The target is a guanylate kinase-like domain-containing protein from the Patescibacteria group, and its sequence, possibly a single domain, is: MIEQNKKVIVIAGPTGSGESTITNKIIEKYPNYTRLVTATTRQPRLKEKQAVDYYFFSKEIFLQEIKKGNIIEYTYVKNRDVYYGSYKLDLEEKFKKGLTVVVNPDIVGTKYYKKYYNAVTIFIKPQSINDLTGRLKKRDPSISKEELKNRIEDAKREIEEEEQFYDYIVINHENKLDEAILEVENIITKKRAKKTG

The starting design is a helical minibinder of 81 residues: NEEEEEKKRLIRRARELLKELEEAVEKLEESGKDDELVFQLFMFIRFMRRVIDNMENYTKKELKAIVKLIEEKLEEVEAAL

Computed backbone of the complex, before any changes:
């Protein structure tokens, strides 16, 4: 009899906290961990492949999939007029293969995965807000002062208001990424690590 | 023109339906029933509010699909009340 371990790991945090980098390191190191392939209504870029980088849908198909309950969490990106969402069928296929799925949602998605998929939830925060400012400018050197201010205020709000909803908090100190990765590894491999709070 | 006026009517209809949906979901939430449905409907409302605010460039077919989807969600909530 084969035991199926249906697990979702939420790794979230403000932009620039390193959650994507930590996620990539986890799935590279542990073959039983994988990233969810999400659905989008944007056009594929030159090198992107259907069902590998994204599930590329028209808006009409995306809305039909919402109606069918096949998109677990979804959002609208106004400046590009694009829908994004977690595709339930991709998640379920990976569960059937015995894989643990890592997701990087916002707080609404985090609450959903925690309640309905029994997810382990991990909030990655930077050592300081000043670290985020430098990282954001490096990623987008043309970022406006207003946009930068808005992103920093969003990050502050996320840290102050949202981290309390996560099972675990991990601080990603500058130049100590490996320590943050090890802490996340301890949380996800032990499954019963003591929660903060 | 006539097509642009029809699109304006569809956008206005979508906004009206979303408001009705919000009110119905609030009543369902107060009843304490169907927690998962309530959660999914608030997520849907959050998504759709953002879409509706930016539908000026949508085709008539897309607008009709959106109106129909909100109507179907409203029917689902009303059946649960």
């Amino acid at each position: 009899m084969i035991e199926q371990n249906k697990k979702v790991i939420v790794i979230a945090g403000p932009t620039g906290s390193g959650e994507s980098t930590i996620t990539n390191k986890i799935i590279e190191k542990y073959p039983n961990y994988t990233r969810l392939v999400t659905a989008t209504t944007r056009q594929p870029r030159l090198k992107e492949k259907q069902a590998v980088d994204y599930y590329f849908f028209s808006k009409e198909i995306f809305l039909q999939e919402i109606k069918k309950g096949n998109i677990i969490e979804y959002t609208y990106v106004k400046n590009r007029d694009v829908y994004y969402g977690s595709y339930k069928l991709d998640l379920e296929e990976k569960f059937k293969k015995g894989l643990t799925v890592v997701v990087n949602p916002d707080i609404v998605g985090t609450k959903y995965y925690k309640k309905y998929y029994n997810a382990v939830t991990i909030f990655i925060k930077p050592q300081s807000i000043n670290d985020l400012t430098g990282r954001l400018k490096k990623r987008d050197p043309s970022i406006s002062k207003e946009e930068l201010k808005n992103r920093i205020e969003d990050a502050k709000r996320e840290i102050e208001e949202e981290e309390q909803f996560y099972d675990y908090i991990v601080i990603n100190h500058e130049n100590k990424l490996d320590e943050a990765i090890l802490e996340v590894e301890n949380i996800i491999t032990k499954k019963r690590a003591k929660k903060t709070g | 023109n006539e097509e642009e006026e029809e699109k304006k009517r569809l956008i206005r209809r979508a906004r009206e339906l979303l408001k009705e949906l919000e009110e119905a979901v609030e009543k369902l939430e107060e009843s304490g029933k169907d927690d998962e449905l309530v959660f999914q409907l608030f997520m849907f409302i959050r998504f759709m509010r953002r879409v509706i605010d930016n539908m000026e460039n949508y085709t008539k077919k897309e607008l009709k699909a959106i109106v129909k989807l909100i109507e179907e969600k409203l029917e689902e909530v009303e059946a649960a009340l």

The site spans two helical stretches of the target and the strands beside them. One stretch carries Lys59, Glu60, Leu63, Ile66 and Lys67, and the other Val108, Lys111, Tyr112, Lys115 and Tyr116. The strands supply Tyr74, Thr75, Tyr76 and Tyr83, among others, making a surface rich in aromatic rings and bordered by charges. The binder lays its second helix across this surface, while its third helix meets the target's Leu63 and Lys67.

All structures and binding effects described here come from computation, and none has been measured. Each variant is made from, and compared with, the best design so far, called the reference.

The variant with leucine 69 to valine shows a predicted gain in affinity. On the binder's third helix, Leu69 lies against the target's Leu63 and Lys67, whereas the shorter valine touches only Leu63. Elsewhere, the binder's Ala65 comes to rest on the target's Glu60, and the binder's Arg50 loses its hydrogen bond to the target's Thr75. A smaller side chain may let the helix settle closer, which would account for the new alanine contact. Val69 is carried forward.

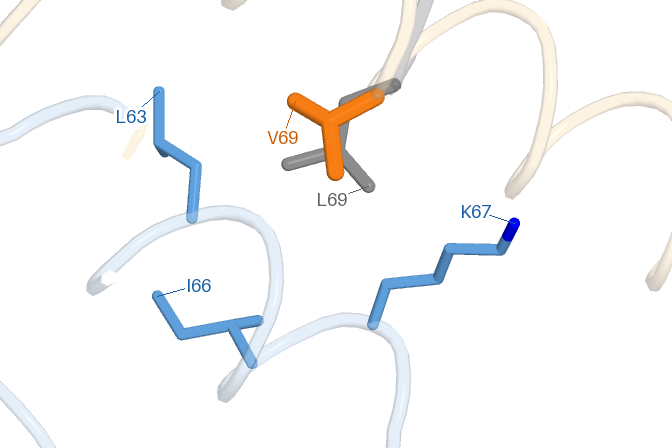
Leucine 69 to valine beside the target's Leu63, Ile66 and Lys67, with the old side chain in gray, the new one in orange and target residues in blue. Throughout, dashed lines are the polar contacts of just the one model drawn; a bond that most other predictions lack is treated as absent in the text.

Predicted affinity after methionine 48 to leucine stands far below that of the reference. Met48, on the second helix, only grazes the target's Leu63, yet with leucine no reliable bound arrangement emerges. So light a contact does not explain the loss. Possibly the flexible, unbranched methionine fits within the binder in a way that leucine cannot.

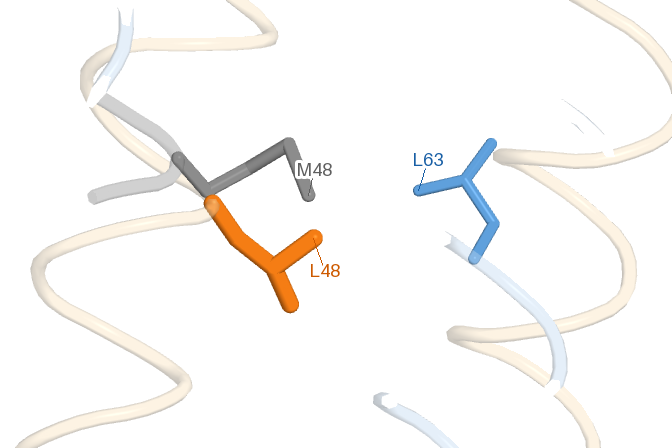
Methionine 48 to leucine, with the target's Leu63.

When glutamate 72 to aspartate is examined for binding, the computed result is a large gain over the reference. Both acids, on the third helix, lie against the target's Lys67 and form a salt bridge with it, so the contacts alone do not account for the improvement. Aspartate is one methylene shorter and may hold the charge in place with less flexibility to give up. Asp72 joins Val69 in the reference.

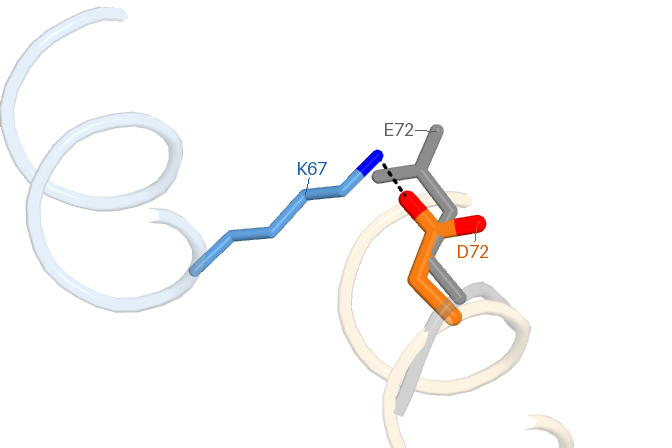
Glutamate 72 to aspartate, with the target's Lys67.

For this binder, phenylalanine 47 to aspartate severely hinders predicted binding. Phe47 sits midway along the interface on the second helix, against the target's Ile66, Tyr74, Thr75, Tyr76 and Tyr83. Aspartate makes no lasting contact, and the binder docks differently. A small, charged group is probably a poor substitute for a ring among these largely nonpolar surfaces.

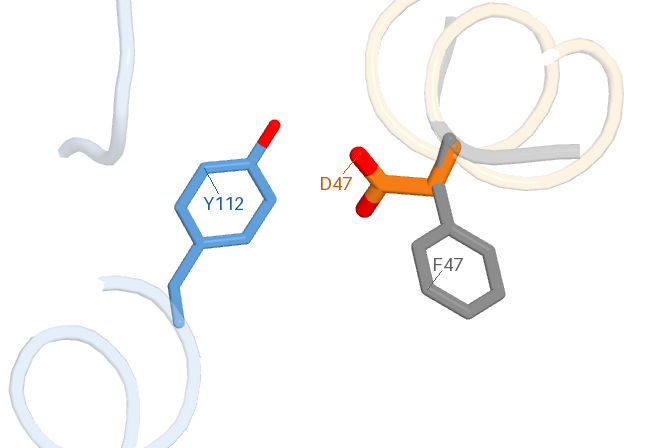
Phenylalanine 47 to aspartate, with the old binder laid onto the new pose and the target's Tyr112 drawn.

Mutating phenylalanine 47 to arginine brings a large loss in modelled affinity. The binder again shifts, and arginine merely brushes the target's Ile72 and Glu73 instead of occupying the tyrosine cluster. Arginine can stack on aromatic rings in other settings, but here neither charge is accepted, which suggests a need for an uncharged side chain of suitable shape.

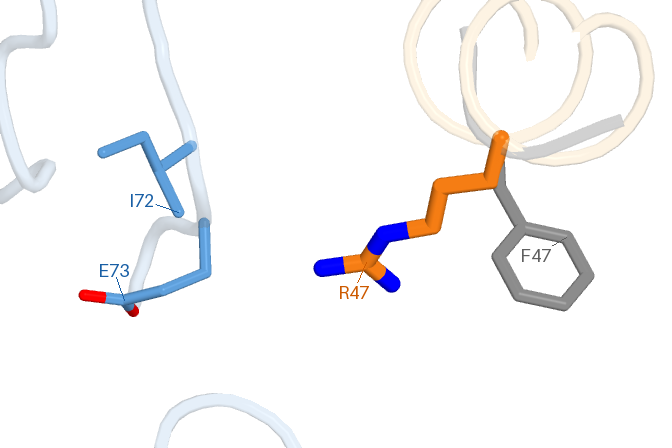
Phenylalanine 47 to arginine, with the old binder laid onto the new pose and the target's Ile72 and Glu73 drawn.

With lysine 73 to phenylalanine, expected affinity is about level with that of the reference. Lys73, on the third helix, hardly reaches the target's Ile66 and Lys67, while the ring settles against both. The binder's Glu76 gains a salt bridge to Lys67, but its Asp72 loses one, and its Gln40 no longer packs against the target's Tyr112. These changes appear to cancel, and the reference keeps Lys73.

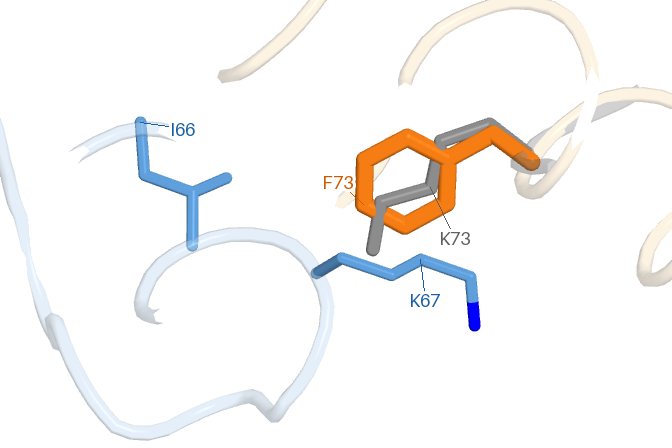
Lysine 73 to phenylalanine, with the target's Ile66 and Lys67.

For alanine 65 to glutamine, the binding prediction is a steep loss relative to the reference. Ala65 is the third-helix residue that came into contact with the target's Glu60 when Val69 was introduced. With glutamine, the binder cannot be placed with confidence. The likely reason is space, since a surface close enough to touch a methyl group leaves little room for a longer chain.

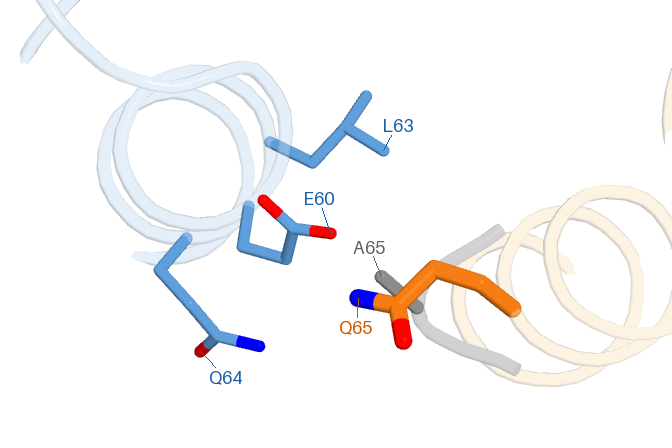
Alanine 65 to glutamine, with the target's Glu60, Leu63 and Gln64.

Changing phenylalanine 44 to tyrosine greatly weakens computed binding. Phe44, on the second helix, packs against the target's Ile66 and Tyr74 and also has a hydrogen bond with Tyr74 that involves the backbone. The tyrosine variant yields no dependable complex. The only addition is a hydroxyl, so the ring's tip presumably lacks either room or a polar partner.

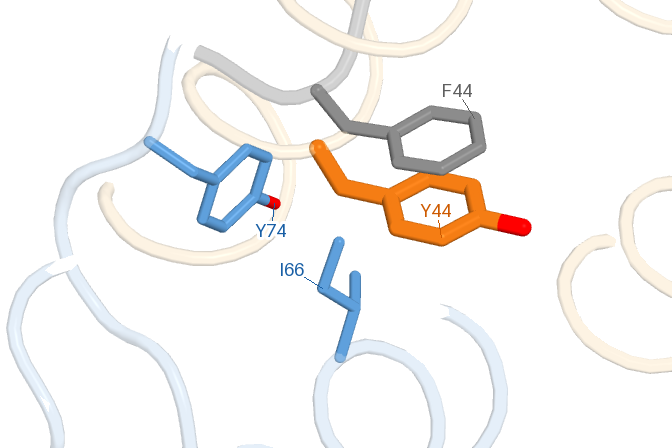
Phenylalanine 44 to tyrosine, with the target's Ile66 and Tyr74.

The variant with arginine 50 to tyrosine suffers a large predicted drop in affinity. In the reference, Arg50 reaches from the second helix to lie along the target's Tyr76. Pairing that ring with another looks reasonable, but the modelled binding mode becomes uncertain. A broad, rigid ring may be unable to follow the path taken by a flexible chain.

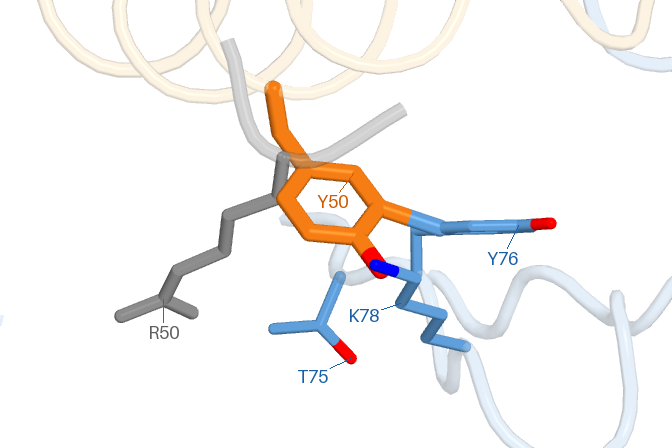
Arginine 50 to tyrosine, with the target's Thr75, Tyr76 and Lys78.

After glutamate 36 to valine, modelled affinity falls below that of the reference. Near the start of the second helix, Glu36 packs against the target's Tyr112 and Tyr116, with a hydrogen bond to the former and one involving the backbone to the latter. Valine retains only the packing on Tyr116. The binder's Gln40 also loses its hold on Tyr112, although its Met43 gains contact with the target's Ile72. Tyr112 thus seems better served by long polar side chains that can reach it and bond to its hydroxyl.

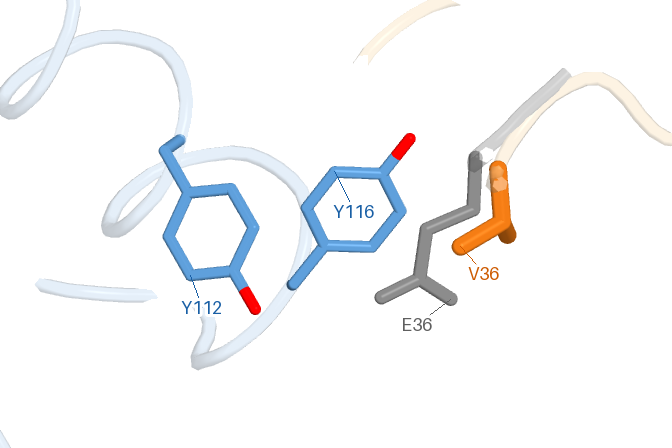
Glutamate 36 to valine, with the target's Tyr112 and Tyr116.

The calculated effect of methionine 43 to leucine on binding is a large loss. Met43, on the second helix, links two parts of the site, touching the target's Glu73 and Tyr74 on a strand and Val108 and Tyr112 on a helix. Leucine gives no convincing docked structure. Both residues are hydrophobic, so methionine's reach and slender shape are probably what matter.

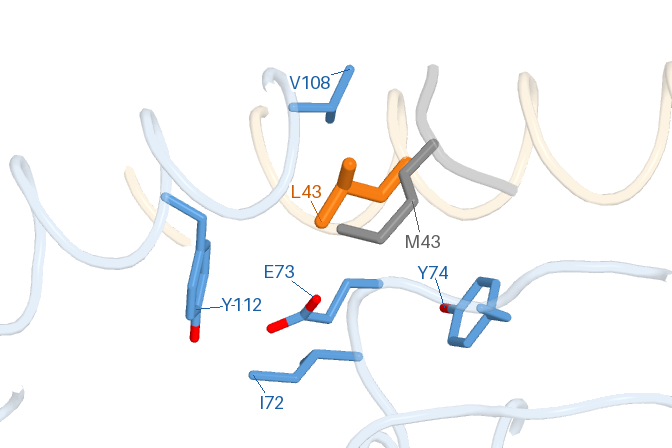
Methionine 43 to leucine, with the target's Ile72, Glu73, Tyr74, Val108 and Tyr112.

Replacing glutamine 40 with threonine is predicted to hinder binding badly. Gln40, a helical turn from Glu36, rests on the target's Tyr112 and forms a hydrogen bond with it, whereas threonine only skims Tyr74 and Tyr112. The binder's Met43 also leaves the target's Tyr74, and its Ala65 leaves Glu60. The return of the bond from the binder's Arg50 to the target's Thr75 does not compensate. Threonine is polar but apparently too short.

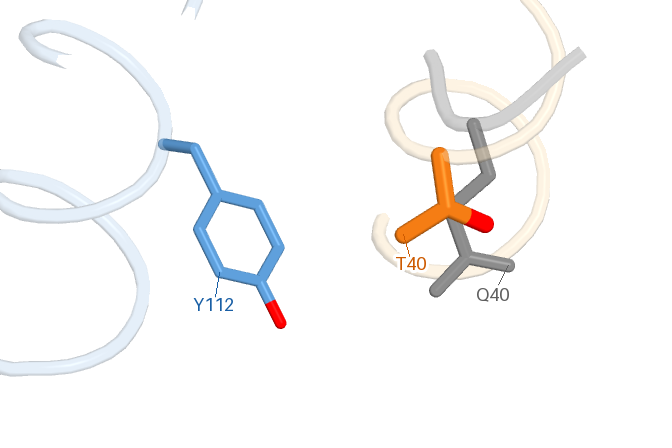
Glutamine 40 to threonine, with the target's Tyr112.

The valine 51 to threonine variant loses heavily in expected affinity. Val51, on the second helix, nestles against the target's Tyr76 and Tyr83, and with threonine the binder finds no well-defined position. The two side chains are nearly the same shape, which points to the cost of putting a hydroxyl where a methyl met aromatic rings.

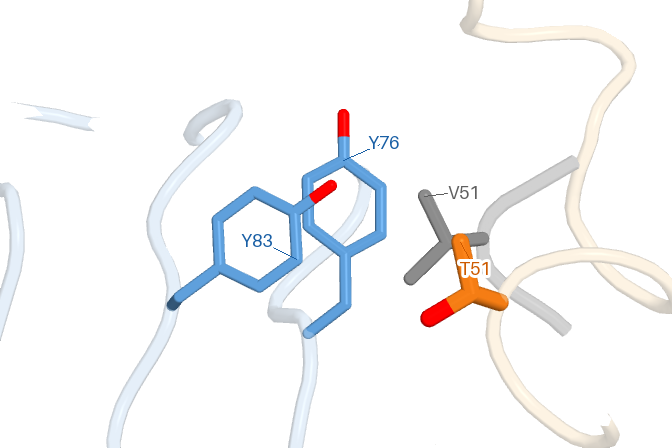
Valine 51 to threonine, with the target's Tyr76 and Tyr83.

Computed affinity after valine 51 to isoleucine lies well below that of the reference, by a large margin. Isoleucine preserves the nonpolar character that valine presents to the target's Tyr76 and Tyr83, but again no trustworthy complex results. Taken with the threonine variant, this suggests that the position is sensitive to both polarity and size.

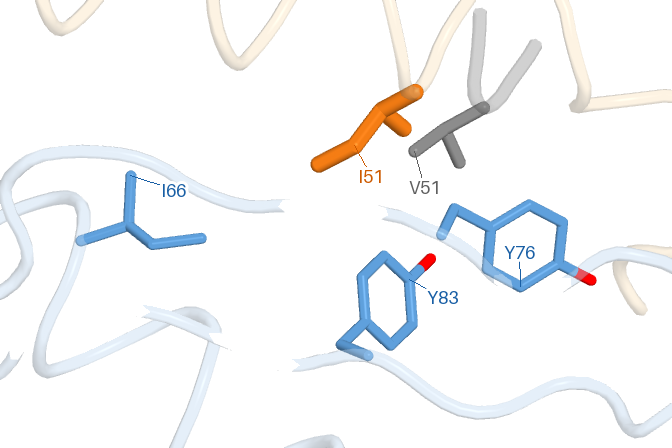
Valine 51 to isoleucine, with the target's Ile66, Tyr76 and Tyr83.

For phenylalanine 47 to tryptophan, predicted binding shows a large loss against the reference. The contacts of Phe47 with the target's Ile66 and tyrosine cluster give way to an unresolved binding mode. Aromatic character is evidently not enough, and the double ring may be too big. All three replacements are consistent with a pocket that suits a single nonpolar ring.

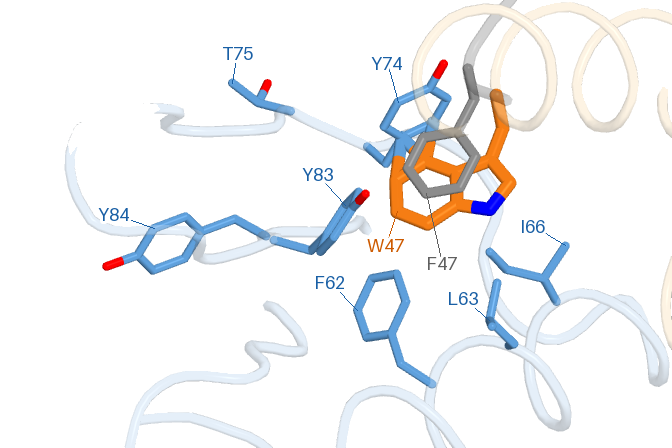
Phenylalanine 47 to tryptophan, with the target's Phe62, Leu63, Ile66, Tyr74, Thr75, Tyr83 and Tyr84.

In this binder, arginine 50 to glutamine helps modelled binding. Glutamine lies against the target's Tyr76 just as arginine does. The only new interaction brings the binder's Lys68 near the target's Lys67, a pairing of like charges that cannot explain a gain. Removing a positive charge near the target's Lys78 may help, but the result with neutral tyrosine suggests that the side chain must also stay slim and flexible. Gln50 is carried forward.

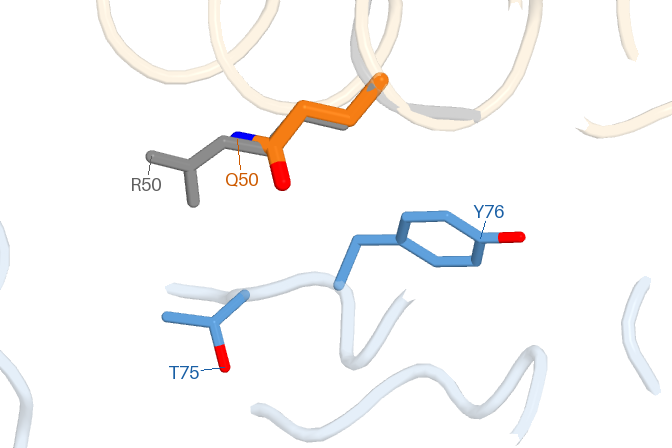
Arginine 50 to glutamine, with the target's Thr75 and Tyr76.

The best design combines leucine 69 to valine, glutamate 72 to aspartate and arginine 50 to glutamine. It is predicted to bind far better than the starting design, and its interface is modelled with confidence. Its sequence is: NEEEEEKKRLIRRARELLKELEEAVEKLEESGKDDELVFQLFMFIRFMRQVIDNMENYTKKELKAIVKVIEDKLEEVEAAL

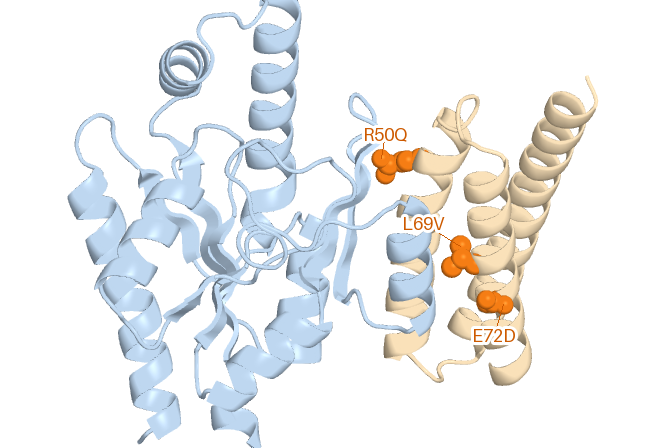
The whole final complex, with the target in pale blue, the binder in pale orange and the side chains that differ from the start as orange spheres.

Against this target, the predictions favor a closely fitted nonpolar center on the binder's second helix. Phe44, Phe47 and Val51 cover the target's Ile66 and strand tyrosines, and Met43 spans from Tyr74 to Val108. At these positions, the charges, hydroxyls, extra bulk and altered branching that were tried are all best avoided. Met48 is also worth keeping, despite its slight contact.

Around that center, the predictions favor long polar side chains at binder positions 36 and 40 for the target's Tyr112, and glutamine over arginine or tyrosine at position 50 for Tyr76. The binder's Asp35 and Arg46 form salt bridges to the target's Lys115 and Asp106, its Phe39 covers Val108 and Tyr112, and its Asn54 and Tyr58 bond to Tyr76 and Tyr83, respectively, though none of these was varied. On the third helix, compact side chains fare best in the predictions: alanine at 65 facing the target's Glu60, valine at 69, and aspartate at 72 paired with the target's Lys67. Adding a ring at position 73 brings no expected advantage.